The target is a bacterial transcriptional regulator of the winged helix family, possibly a single domain of the full protein. Its binding site spans helices and neighbouring loops, with aromatic side chains lying among polar and charged ones.

Target sequence: MKKIGIVIREIFPGLEIHLKEQTVYKDGIQIPFSHYEFFTLYYVAKHPGWVFTKKQIYEAVWKQPAENCEAVVTNTISHIRKKLDQENPKDGYIKTVVNSGYKFEA

Starting minibinder, 89 residues: SREEELRRRIRELAERIIEAALRAARSGDEEESERLKVEAFELQSEMVRYARELGMSADAMAIFWRGLMAALDGDEEEARRLLRRFLSQ

The binder meets the site with its second and third helices. Helix 2 runs past target Ile8, Tyr42 and Lys46 to the loop carrying His47 and Trp50, while helix 3 stretches from target Phe52 to Lys63. All structures and binding changes here come from computational prediction, and none is measured.

## Mutant 1: A51V

A51V, in helix 2, gives a large predicted loss against the starting design. Binder Ala51 rests on target Trp50, and with valine there the complex cannot be placed reliably. A branched side chain may be too bulky so near the ring.

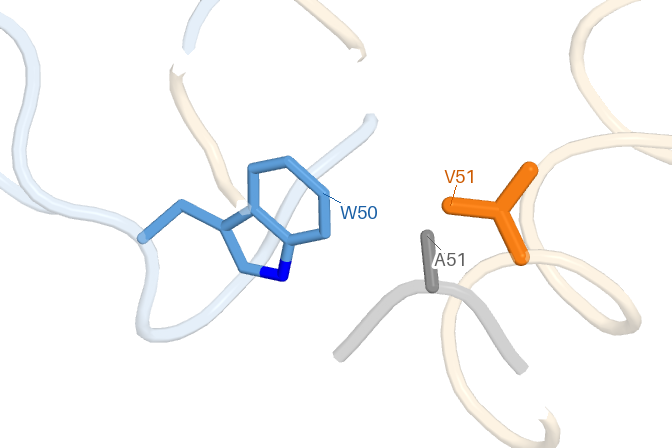
A51V beside target Trp50, with the old side chain in gray, the new one in orange and the target in blue. The close-ups each come from a single predicted structure, whose polar contacts are dashed; the description keeps to bonds found in a majority of the models.

## Mutant 2: E31I

With E31I in helix 2, computed binding goes down sharply. Binder Glu31 only grazes target Ile4, and the mutant's pose is uncertain. So slight a contact does not explain the loss.

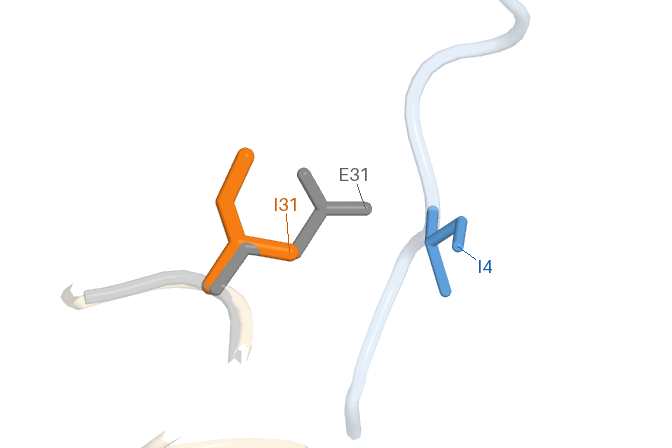
E31I, overlaid on the earlier pose, with target Ile4.

## Mutant 3: V48M

The helix 2 edit V48M brings a large predicted loss. Binder Val48 sits against target His47 and Trp50, whereas the mutant finds no dependable placement. Methionine is also hydrophobic, so its longer shape is a plausible cause.

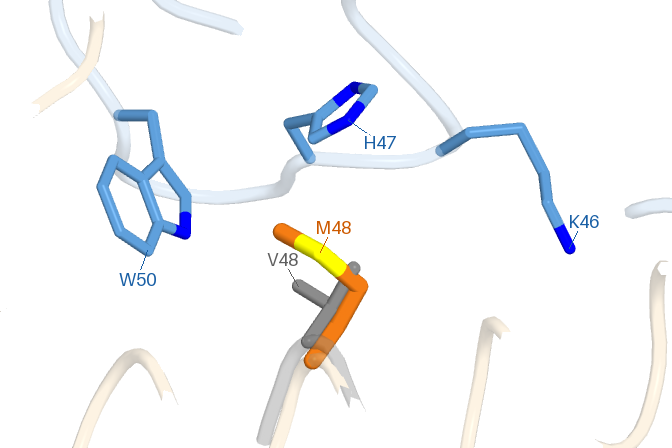
V48M, overlaid on the earlier pose, with target Lys46, His47 and Trp50.

## Mutant 4: A51W

Computed binding goes far down with A51W. Alanine's contact with target Trp50 gives way to an unresolved interface. Aromatic rings can stack, but there is probably no room for a second ring here.

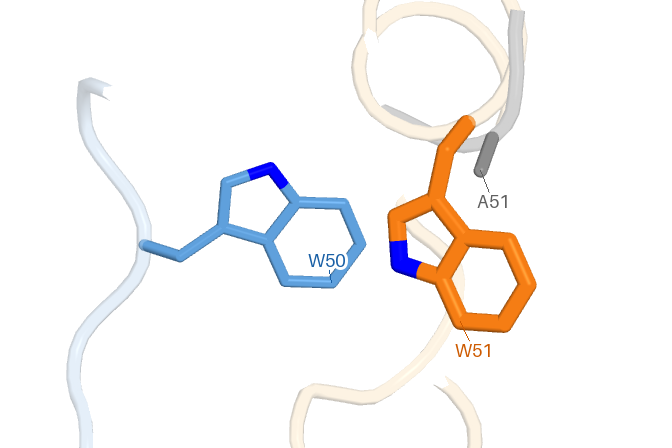
A51W, overlaid on the earlier pose, with target Trp50.

## Mutant 5: V48A

V48A produces a large predicted loss, and the docking becomes uncertain. Alanine likely falls short of target His47 and Trp50, leaving empty the space that valine fills.

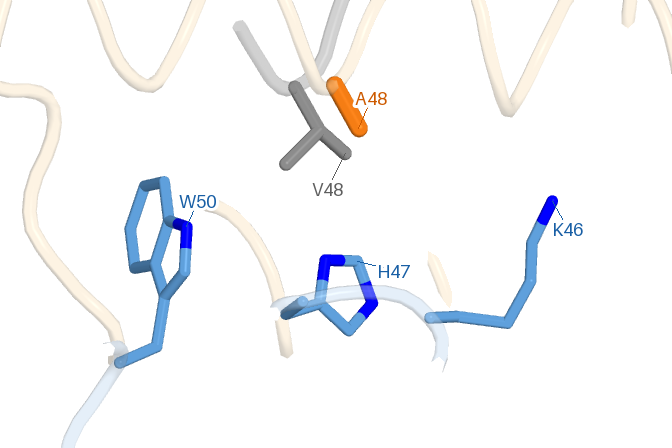
V48A with target Lys46, His47 and Trp50.

## Mutant 6: A58E

A58E, in helix 3, sends computed binding steeply down. Binder Ala58 lies against target Phe52, and the mutant has no trustworthy pose. A longer, charged side chain may fit poorly against that nonpolar ring.

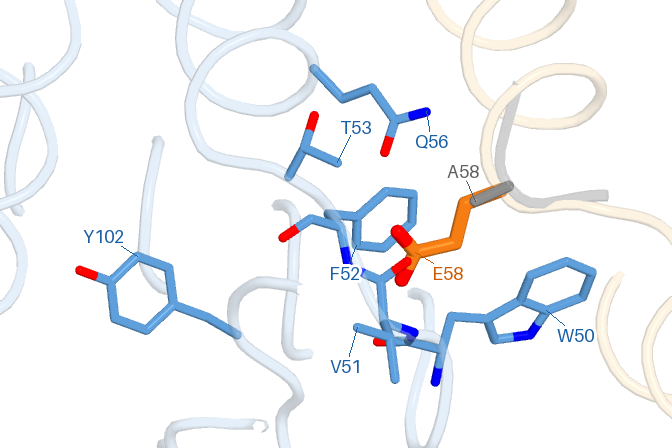
A58E, overlaid on the earlier pose, with target residues including Trp50, Phe52 and Gln56.

## Mutant 7: V48S

For V48S the predicted loss is large, with no clear bound arrangement. Serine is small and polar, and presumably cannot cover the rings of target His47 and Trp50 as valine does.

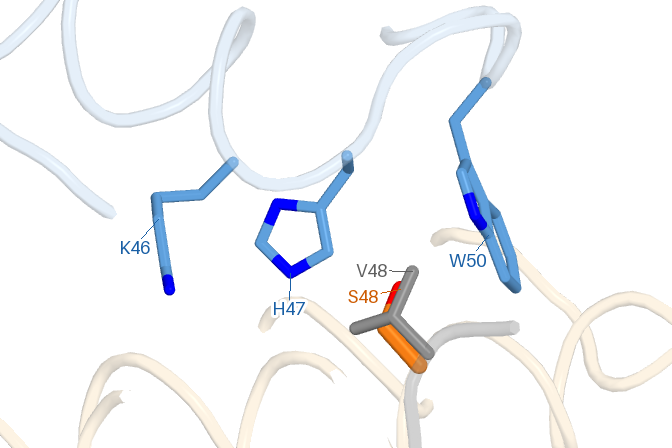
V48S with target Lys46, His47 and Trp50.

## Mutant 8: D73A

Computed binding drops heavily with D73A in helix 3. Binder Asp73 forms a salt bridge with target Lys63, which alanine cannot make. The mutant's placement is unreliable, however, and this result alone does not show that the bridge is required.

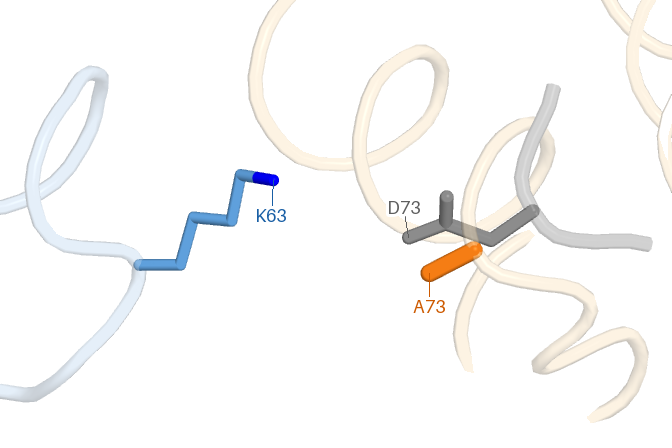
D73A with target Lys63.

## Mutant 9: V48Q

V48Q leads to a large predicted loss and leaves the pose in doubt. Glutamine puts a long, polar side chain where valine meets target His47 and Trp50. Together with methionine, alanine and serine, it suggests that this spot needs both valine's compact bulk and its nonpolar surface.

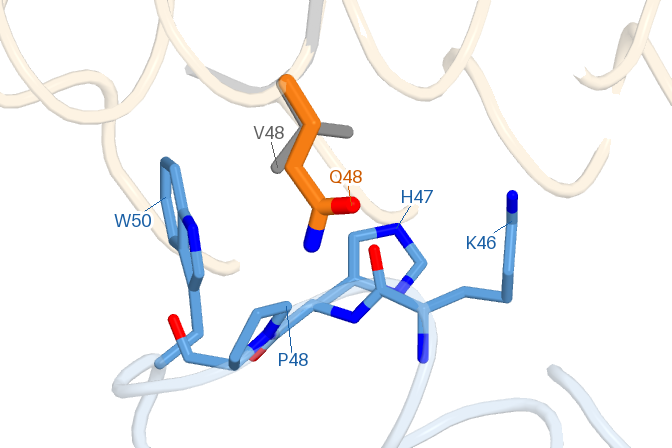
V48Q, overlaid on the earlier pose, with target Lys46, His47, Pro48 and Trp50.

## Mutant 10: R52K

R52K, in helix 2, gives a predicted gain. Binder Arg52 leans on target Gly49 and Trp50. Lysine keeps the Trp50 contact and the positive charge, and makes a hydrogen bond to the Gly49 backbone. Its smaller tip may reach that loop backbone more easily than arginine's broad guanidinium group. This mutant becomes the best design so far, and R52K is carried forward.

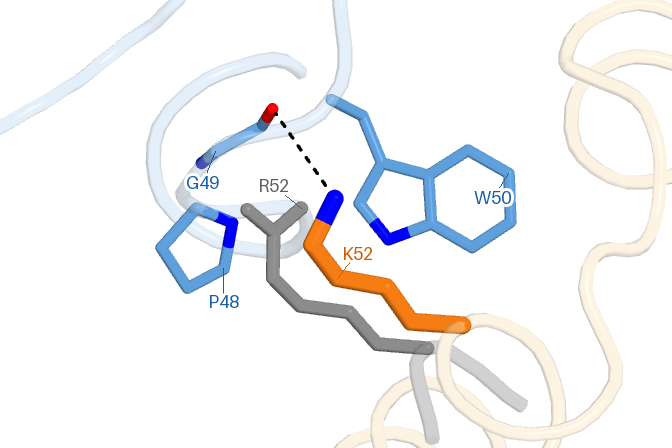
R52K with target Pro48, Gly49 and Trp50.

## Mutant 11: A58P

With A58P, computed binding falls far below that of the best design so far. Alanine's contact with target Phe52 is replaced by an ill-defined complex. Proline's ring could crowd the phenylalanine or alter the backbone at the start of helix 3.

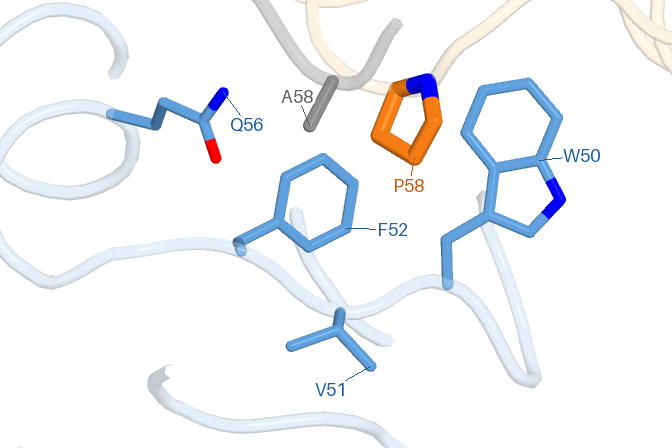
A58P with target Trp50, Val51, Phe52 and Gln56.

## Mutant 12: M47L

M47L, in helix 2, causes a large predicted loss. Binder Met47 has no consistent contact with the target, and the mutant cannot be docked with confidence. Interface contacts do not account for this, though a change in the binder's own packing might.

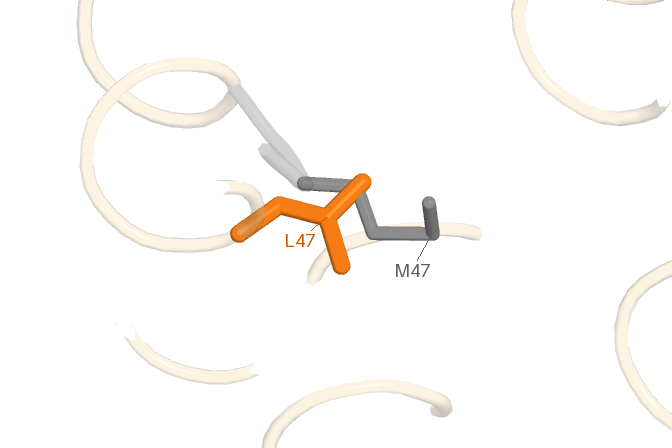
M47L, with no target residue near enough to draw.

## Mutant 13: R66W

The helix 3 edit R66W takes computed binding down sharply. Binder Arg66 lies against target Glu59, and the mutant's position is unsettled. A flexible, positive side chain probably suits this acidic neighbour better than a rigid, neutral ring.

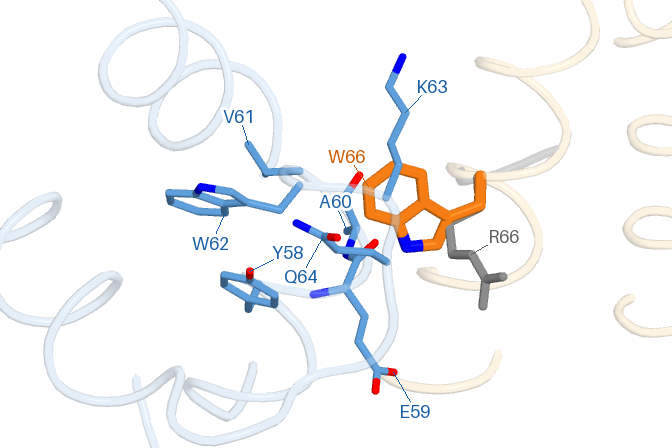
R66W, overlaid on the earlier pose, with target Tyr58 through Gln64.

## Mutant 14: A62V

A62V, in helix 3, yields a large predicted gain. Binder Ala62 only brushes target Tyr43, Gln56 and Ala60, while valine settles against target Phe52, Gln56, Glu59 and Ala60. Binder Met61 also gains a contact with Phe52. The added methyl groups appear to fill a gap between the proteins and bury more nonpolar surface. A62V joins R52K in the best design so far.

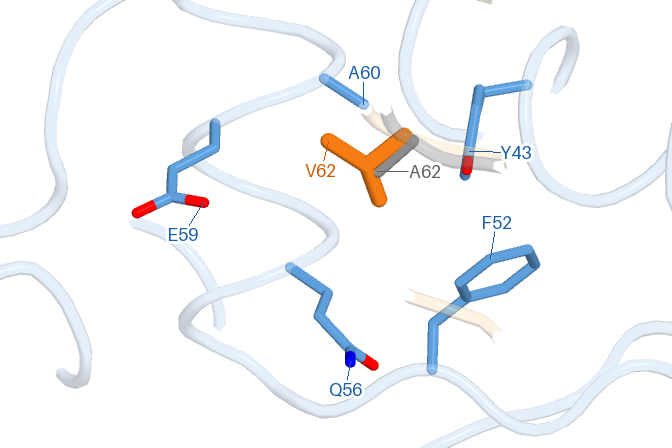
A62V with target Tyr43, Phe52, Gln56, Glu59 and Ala60.

## Mutant 15: A58R

A58R results in a large predicted loss, and no convincing pose emerges. Glutamate, proline and arginine all fare badly in place of the alanine against target Phe52, which points to limited space more than to a particular charge.

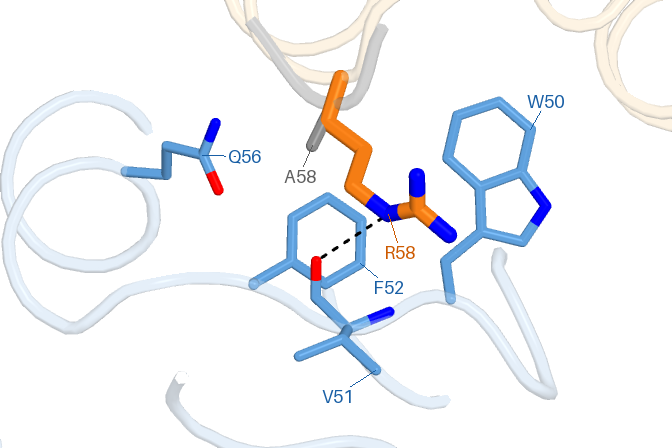
A58R with target Trp50, Val51, Phe52 and Gln56.

## Mutant 16: E30R

E30R, in helix 2, leaves computed binding about the same. Binder Glu30 makes a salt bridge with target Lys20, and arginine instead places a like charge nearby. The pair seems to contribute little, perhaps because water screens it. The edit is not kept.

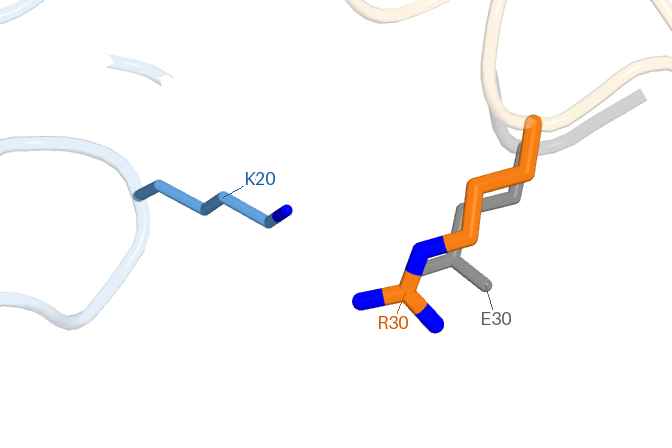
E30R with target Lys20.

## Mutant 17: D73W

Computed binding holds roughly level with D73W, and the edit is not kept. The salt bridge to target Lys63 disappears, and tryptophan makes no lasting target contact. The bridge thus looks dispensable in this design. D73A is tested without R52K and A62V, so the background may matter, but the contacts do not explain the difference.

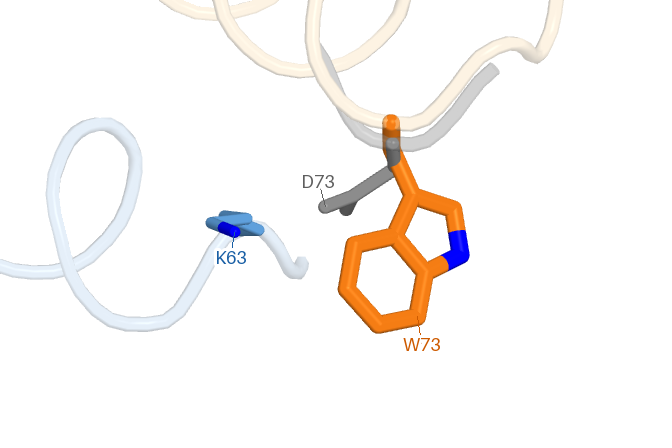
D73W with target Lys63.

## Mutant 18: E34D

E34D, in helix 2, makes little predicted difference. Binder Glu34 rests against target Lys20. Aspartate keeps that contact, adds a salt bridge to it and touches target Ile6, while binder Lys37 now meets target Ile8. Extra contacts at this end apparently count for little, and Glu34 stays.

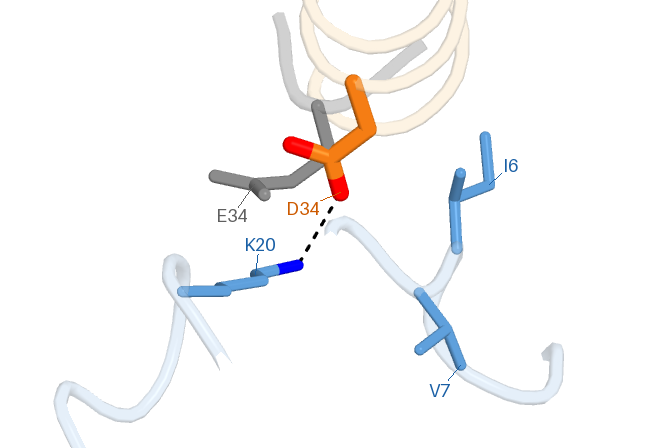
E34D with target Ile6, Val7 and Lys20.

## Mutant 19: S57T

With S57T, in the loop between helices 2 and 3, computed binding is essentially unchanged. Serine and threonine both just skim target Trp50, so the extra methyl group seems to add no useful packing. Ser57 stays.

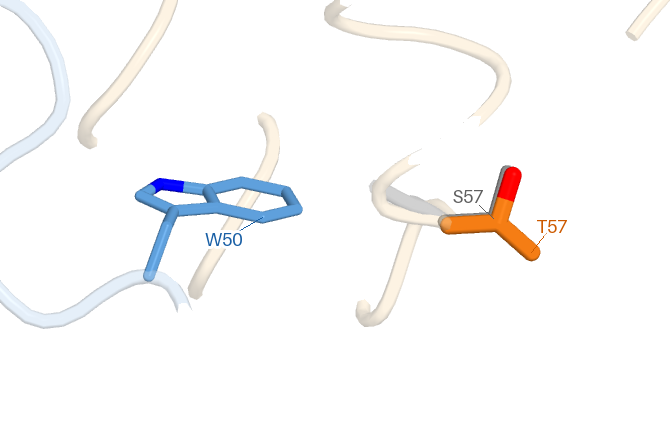
S57T with target Trp50.

## The resulting design

The best design overall is mutant 14, which carries R52K and A62V. It shows a large predicted gain over the start, and its interface is modelled with confidence.

Final sequence: SREEELRRRIRELAERIIEAALRAARSGDEEESERLKVEAFELQSEMVRYAKELGMSADAMVIFWRGLMAALDGDEEEARRLLRRFLSQ

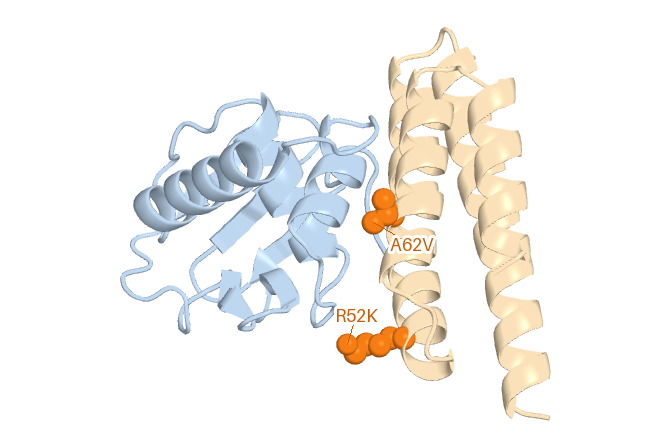
The final complex, with the target in pale blue, the binder in pale orange and the side chains changed by R52K and A62V as orange spheres.

## What this target wants from a binder

The predictions favor closely fitted nonpolar side chains around target His47, Trp50 and Phe52. On the binder, that means valine at 48, alanine at 51 and 58, and valine at 62, where alanine appears to leave room unused. At 52 they favor lysine, which lies on target Trp50 while hydrogen bonding to the Gly49 backbone.

Several unedited binder residues complete the modelled interface, so their importance is untested. Phe41 covers target Ile8, Leu19 and Tyr42, Met61 meets the aromatic loop, and Trp65 lies against target Tyr42, Tyr43 and their neighbours. Binder Gln44 and Ser45 hydrogen bond to target Lys46, and binder Asp59 to target Gln56.

The predictions disfavor enlarging binder Ala51 or Ala58, making Val48 smaller, longer or polar, and replacing Arg66 with tryptophan. They also favor keeping binder Glu31 and Met47, despite their having little or no target contact. Changing the charge pairing with target Lys20 has little computed effect. At binder position 73 the evidence is mixed, and aspartate remains the cautious choice.